# Editing a nanobody against a muconolactone isomerase domain

The target is a muconolactone isomerase domain-containing protein from Bacteroidota, possibly one domain of it: MSEFLLNSELLDAKGKDFMQLVSNQRTYIDEMIMDGKVTSYAISIDRTKLWAVIVAQSESDAVNIIANFPIIDYMQFELHELLFHNSAQDLVSHISLN

The starting binder is a nanobody (VHH): EVQLVESGGGLVQPGGSLRLSCAASGVTSSLYRMGWFRQAPGKGREFVATHVVTDRVDRTNYADSVKGRFTISRDNAGNSVYLQMNSLRAEDTAVYYCLFVEIFLGGTTRTKTYWGQGTQVTVSS

Predicted structure:
Amino acid sequence: MSEFLLNSELLDAKGKDFMQLVSNQRTYIDEMIMDGKVTSYAISIDRTKLWAVIVAQSESDAVNIIANFPIIDYMQFELHELLFHNSAQDLVSHISLN
Amino acid sequence: EVQLVESGGGLVQPGGSLRLSCAASGVTSSLYRMGWFRQAPGKGREFVATHVVTDRVDRTNYADSVKGRFTISRDNAGNSVYLQMNSLRAEDTAVYYCLFVEIFLGGTTRTKTYWGQGTQVTVSS
Repeated sequence: MSEFLLNSELLDAKGKDFMQLVSNQRTYIDEMIMDGKVTSYAISIDRTKLWAVIVAQSESDAVNIIANFPIIDYMQFELHELLFHNSAQDLVSHISLN
Repeated sequence: EVQLVESGGGLVQPGGSLRLSCAASGVTSSLYRMGWFRQAPGKGREFVATHVVTDRVDRTNYADSVKGRFTISRDNAGNSVYLQMNSLRAEDTAVYYCLFVEIFLGGTTRTKTYWGQGTQVTVSS
């Protein structure tokens, strides 16, 4: 398993057709986070940029996850394989309740 | 370098049909997204239809305004995409742009986007 930084731009991401996809996109990302396939997800305040960390066995597998994004039709992107990725959420997830 | 050649636009009466074609040459990747956006005067460019192709994904998407009337298709041998437009309406009047997005693997994955020059579709009596 590798981690990939998704660095993307959203082009022409406006209007009724795009706005109808926003809830579908949120649902898809929530499913990927619950499956451990996405560990971070962020959108810029002006909605022109989207970043994520994707967990996949290969570049091709990461591309297939992105290809299923409801908003794929509005995206241009790069993937960068990461040496590591740390976040505060990872730390919280490992804290024992006992 | 991908090059796109569009054709098939024109003037048509409401309820009529047109078929747009876009031929892509110079394609080097088997992973891509191709399709159509359109722009009416005074409006932003809007999504019409696309085809997303990877090793595990082969999916078409349509704007709600064209579902059931427009059909996207492709010819893998020629790297061409087609848009069959039926039951045309005045609100379909726009410049239609062919879009081709290559996806390159190897080291750093990236996309590269190519746009056609556009073909005019005019729906009027």

The site includes a target helical face (E59, S60, D61, V63, N64, A67, N68), a loop (I72 to Y74) and a strand (M75 to H80), along with D12, D17 and Q20. Numbering is sequential along each chain and follows no antibody scheme.

Every structure and binding outcome here is computed, and none is measured. Each design edits the best binder so far, called the parent, and is compared with it.

## Design 1: T50I+D55E

In CDR2, binder T50 hydrogen-bonds to target D73, and binder D55 to target S60 and N64. For T50I+D55E, the model expects binding to fall sharply.

No reliable bound arrangement emerges. Isoleucine lacks the hydroxyl and glutamate lengthens the acid's reach, so either could be responsible. The parent stays.

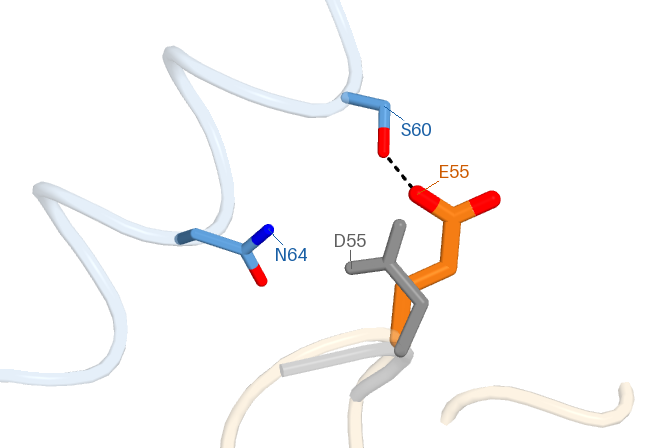
Binder edit D55E near target S60 and N64, with the old side chain gray, the new one orange and target residues blue. Dashes in these pictures mark polar contacts in a single prediction; some don't hold up in repeat predictions, and the text doesn't count them.

## Design 2: V52I+T54V

In CDR2, V52 only grazes target A67, I72 and D73, while T54 hydrogen-bonds to target N64. The pair is predicted to be roughly neutral for binding.

I52 rests against target A67, and V54 against V63 and A67. This nonpolar contact may offset the lost hydrogen bond. Neither edit is kept.

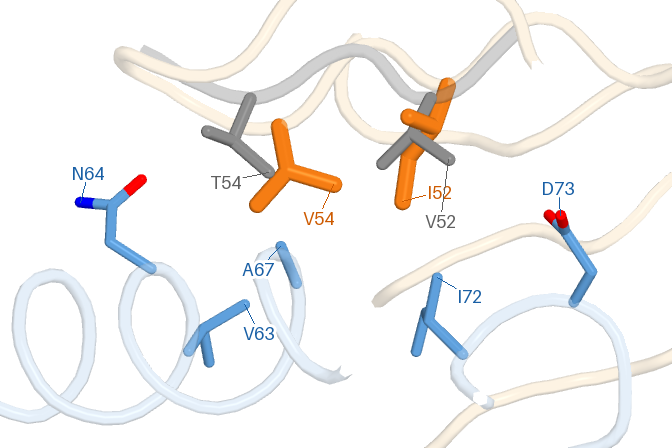
V52I+T54V with target V63, N64, A67, I72 and D73.

## Design 3: R56Y

R56 in CDR2 forms a salt bridge with target D61 and lies against N64. After R56Y, the binder shows a predicted loss in affinity.

Tyrosine still touches target N64, but the salt bridge disappears, as does binder D55's bond to N64. Positive charge probably suits this acidic spot. R56 stays.

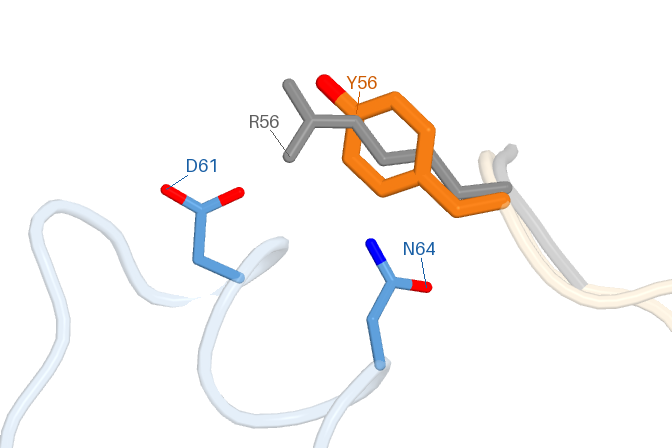
R56Y with target D61 and N64.

## Design 4: G106A

The backbone of G106 in CDR3 hydrogen-bonds to target E59. In the G106A variant, modelled recognition of the target is poorer.

Alanine makes no lasting contact, and binder G107 also loses its bond to E59. The loop may need a backbone shape that glycine adopts more easily. The edit is dropped.

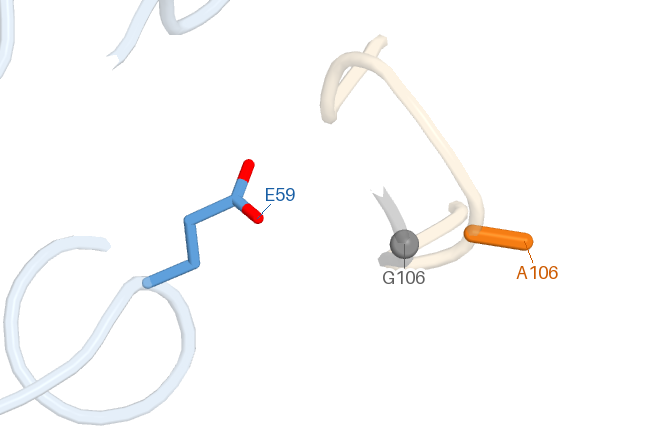
G106A with target E59.

## Design 5: T109S

T109 in CDR3 bonds to target E59 through side chain and backbone, and both touches and pairs backbones with target L79. Predicted affinity for T109S comes out about level.

Serine preserves the side-chain bond and the L79 contacts, though the backbone bond to E59 goes. The methyl group seems dispensable. The parent is retained.

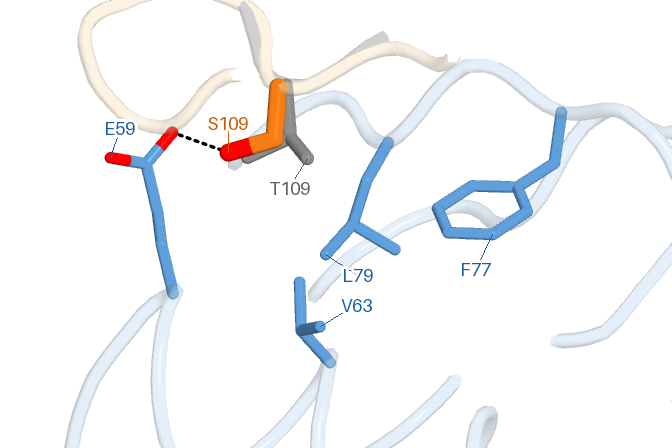
T109S with target E59, V63, F77 and L79.

## Design 6: R33L

R33 in CDR1 hydrogen-bonds to the backbone of target I72, D73 and M75 and lies against the first two. For R33L, the model expects binding to drop steeply.

Leucine only touches I72. Arginine can donate to several backbone carbonyls at once, and losing that network is the likely cost. R33 remains.

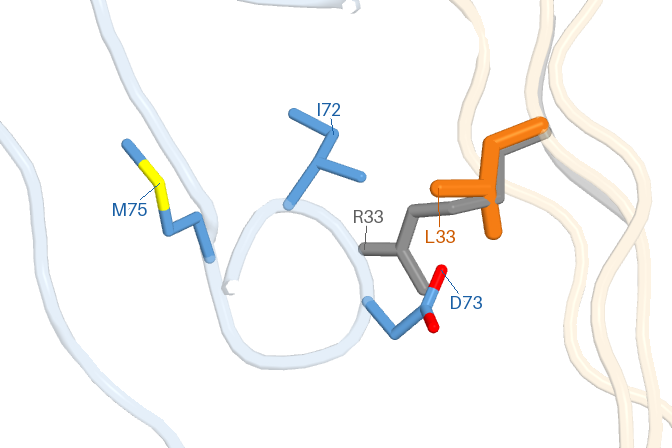
R33L with target I72, D73 and M75.

## Design 7: T50D

T50 in CDR2 touches and hydrogen-bonds to target D73. T50D is predicted to be unfavorable for binding.

The hydrogen bond gives way to two neighboring negative charges, which probably repel. The edit is discarded.

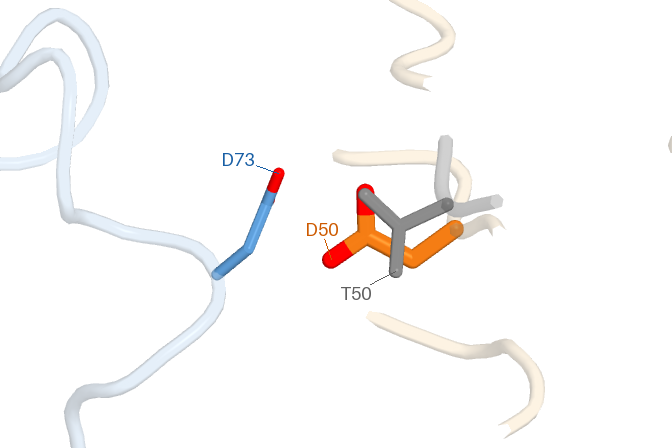
T50D with target D73.

## Design 8: V57I

V57 in CDR2 sits against target A67. After V57I, the binder shows a computed gain in affinity.

Isoleucine touches the same residue, and its extra carbon may cover the small alanine more fully. This is uncertain, since no new partner appears and binder R59 loses some contacts. V57I enters the parent.

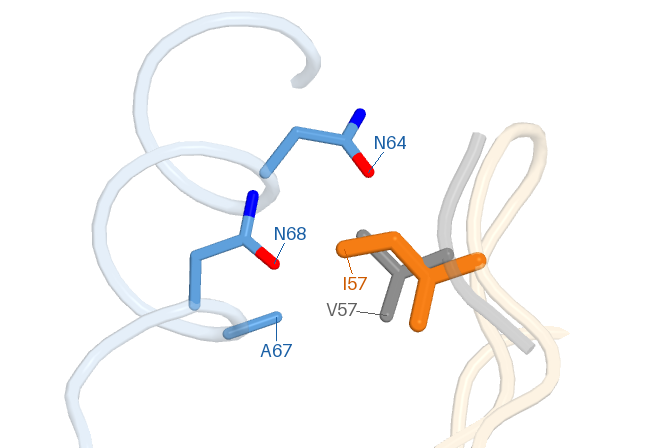
V57I with target N64, A67 and N68.

## Design 9: T54S

T54 in CDR2 offers its hydroxyl to target N64. In the T54S variant, predicted recognition is far poorer.

Serine keeps that bond, so the contacts do not explain the loss. Threonine's methyl may help shape the loop or fill space. T54 stays.

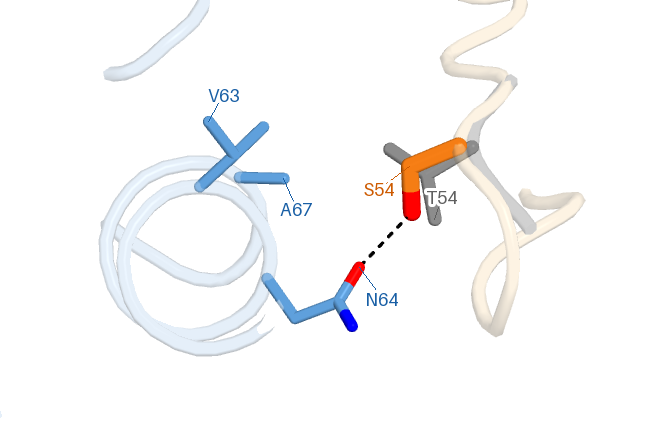
T54S with target V63, N64 and A67.

## Design 10: I103Y

I103 in CDR3 nestles against target V63 and F77. The computed affinity of I103Y is lower than the parent's.

Tyrosine touches V63 but loses F77, while binder R33 trades its bond to the target D73 backbone for a salt bridge. The ring may fit this hydrophobic patch poorly. The parent is unchanged.

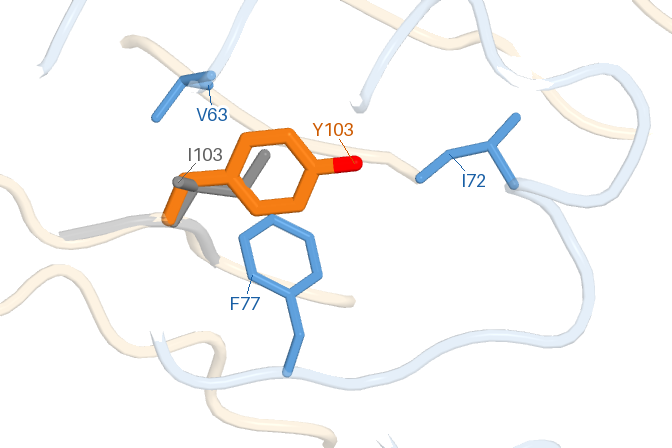
I103Y with target V63, I72 and F77.

## Design 11: T109W

T109 in CDR3 links target E59 to strand residue L79. For T109W, the model expects binding to fall a long way.

The binder docks differently. Tryptophan still bonds to E59, but touches target V63 and F77 and pairs backbones with F77 instead of L79. Since serine is tolerated, bulk is the probable problem. T109 remains.

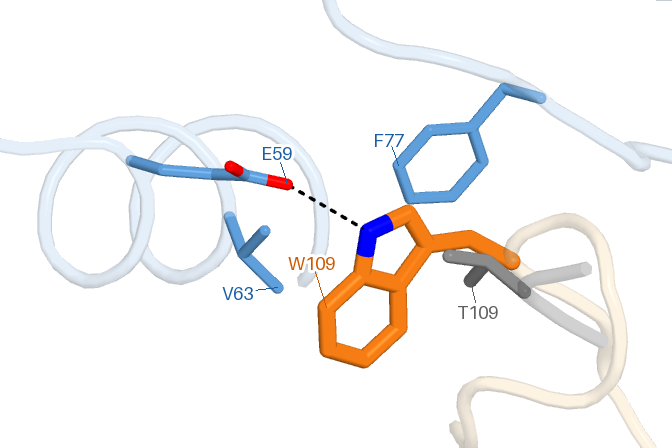
T109W with target E59, V63 and F77, the old binder overlaid on the new pose.

## Design 12: R33H+I103M

R33 in CDR1 grips the target backbone at I72, D73 and M75, and I103 in CDR3 touches target V63 and F77. The combination is predicted to be strongly unfavorable.

Histidine reaches only D73 and methionine only V63. Binder framework residue R45 also loses its salt bridge to target D12. Either edit could contribute, and both are dropped.

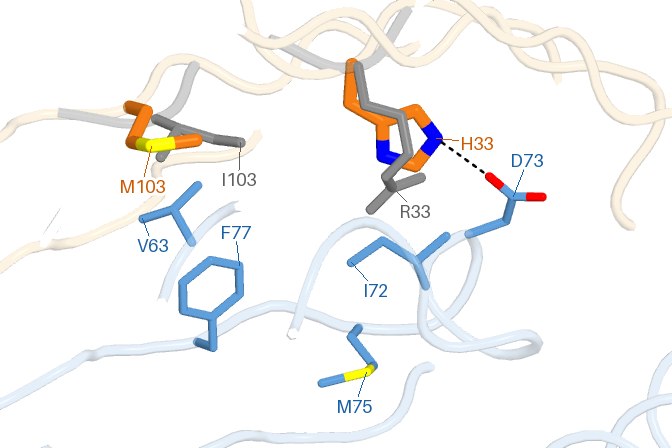
R33H+I103M with target V63, I72, D73, M75 and F77.

## Design 13: I57M

I57 in CDR2 covers target A67. After I57M, the binder shows approximate parity in predicted affinity.

Methionine keeps the contact, suggesting that a nonpolar side chain somewhat larger than valine matters more than its exact shape. I57 stays.

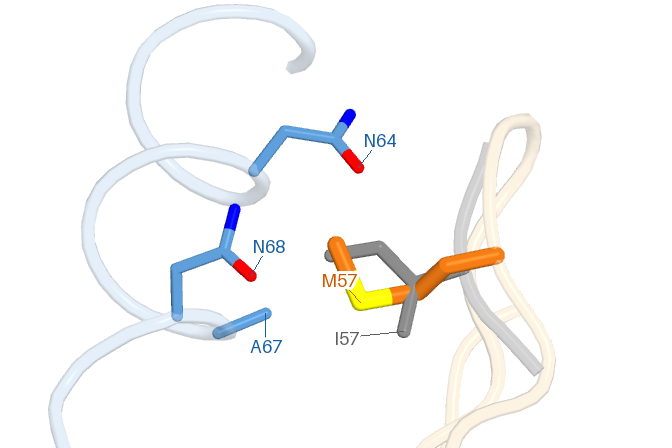
I57M with target N64, A67 and N68.

## Design 14: R33I

R33 in CDR1 donates hydrogen bonds to target I72, D73 and M75. In the R33I variant, modelled recognition is poorer.

Like leucine, isoleucine touches only I72, again suggesting that nonpolar contact cannot replace those bonds. The contacts do not show why this loss is milder. The edit is not kept.

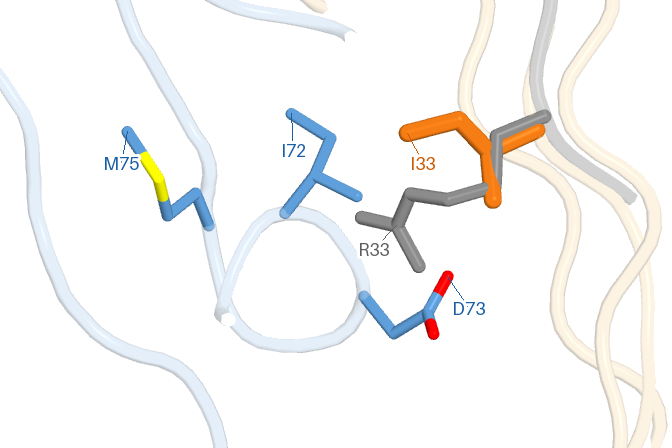
R33I with target I72, D73 and M75.

## Design 15: D55Y

D55 in CDR2 hydrogen-bonds to target S60 and N64. Predicted affinity for D55Y is much lower.

Tyrosine leans on S60 and makes neither bond. A short acceptor probably matches this polar surface better. D55 remains.

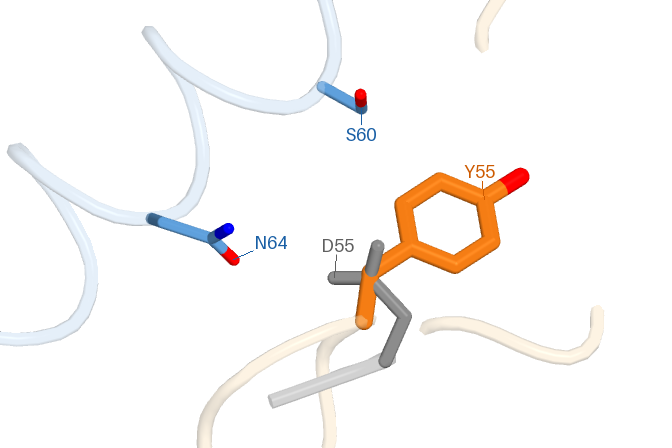
D55Y with target S60 and N64.

## Design 16: T54V+I57V

In CDR2, T54 bonds to target N64 and I57 touches target A67. For T54V+I57V, the model expects binding to fall sharply.

Both valines touch A67, and V54 adds target V63 but loses the hydroxyl bond. Reverting position 57 undoes an earlier gain. T54V was tolerated alongside V52I, so its effect may depend on its neighbors. The parent stays.

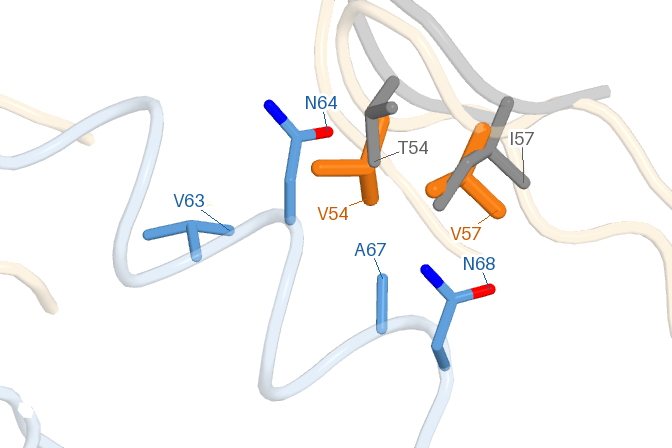
T54V+I57V with target V63, N64, A67 and N68.

## Design 17: T111Y

T111 in CDR3 touches target F77 and bonds to its backbone through both backbone and side chain. T111Y is predicted to be very unfavorable.

Tyrosine lies against target F77 and E78 but loses both bonds, and binder R45 parts from target D12. The ring likely disrupts strand pairing. The edit is discarded.

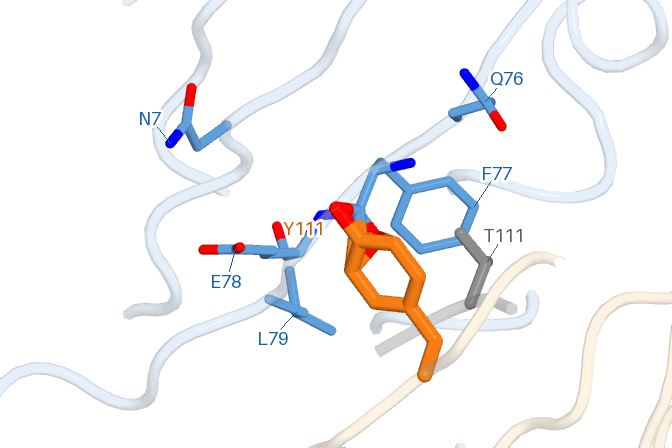
T111Y with target N7, Q76, F77, E78 and L79.

## Design 18: L31F

L31 in CDR1 scarcely reaches target V63. After L31F, the binder shows a predicted gain in affinity.

Phenylalanine settles against V63, plausibly burying more of this hydrophobic side chain. L31F joins V57I in the parent.

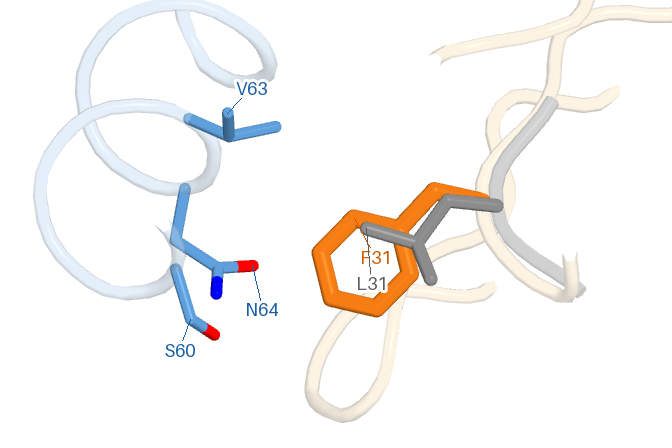
L31F with target S60, V63 and N64.

## Design 19: F104L+L105F

In CDR3, F104 has no persistent target contact, while L105 touches target E59, S60 and V63. In the F104L+L105F variant, modelled recognition is improved.

L104 also makes no lasting contact, and F105 covers the same three residues. Binder D55 loses its bond to target S60, and G106 its bond to E59. The broader ring may compensate, but neither edit is tested alone. Both are carried forward.

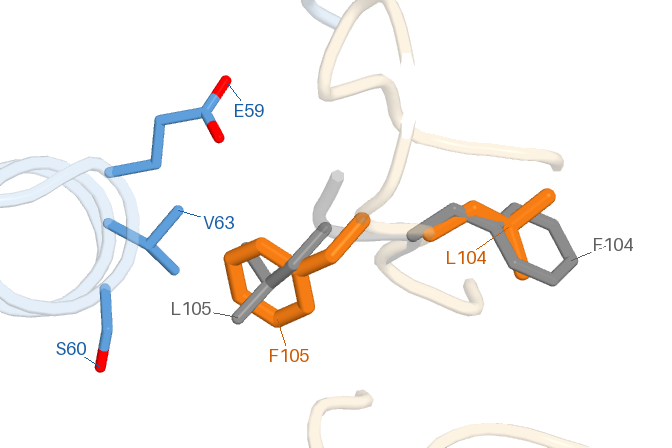
F104L+L105F with target E59, S60 and V63.

## The resulting binder

The best design, L31F+V57I+F104L+L105F, has a confidently modelled interface and is predicted to bind far better than the starting nanobody.

Its sequence is: EVQLVESGGGLVQPGGSLRLSCAASGVTSSFYRMGWFRQAPGKGREFVATHVVTDRIDRTNYADSVKGRFTISRDNAGNSVYLQMNSLRAEDTAVYYCLFVEILFGGTTRTKTYWGQGTQVTVSS

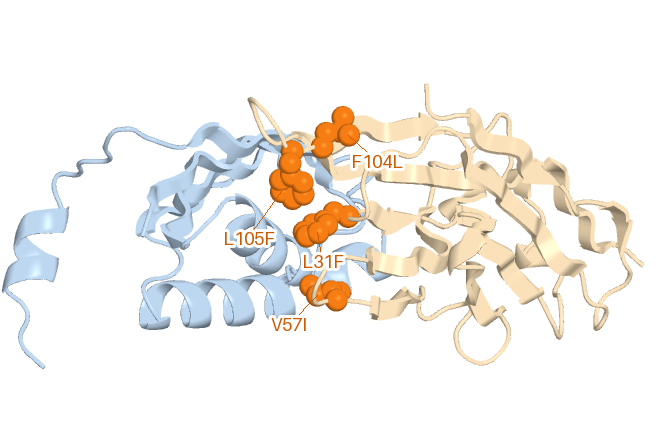
The final complex, with the target pale blue, the binder pale orange and side chains differing from the start as orange spheres.

## What this target wants

The predictions favor preserving a polar framework of contacts. Binder R33 holds the target backbone at I72, D73 and M75, and R56 pairs with target D61. Short polar side chains suit binder positions 50 (toward target D73) and 54 and 55 (toward target N64). Along the target strand, the model prefers threonine or serine at binder 109 and threonine at 111, with glycine at 106 in the preceding loop.

Predicted gains come with fuller hydrophobic cover of the target helix: phenylalanine at binder 31 against V63, isoleucine or methionine at 57 against A67, and phenylalanine at 105 together with leucine at 104. Isoleucine at binder 103 usefully spans target V63 and F77.

The predictions argue against replacing R33, shrinking T54 to serine, placing an acid at binder 50 beside target D73, or putting large aromatic rings at binder 55, 56, 103, 109 or 111.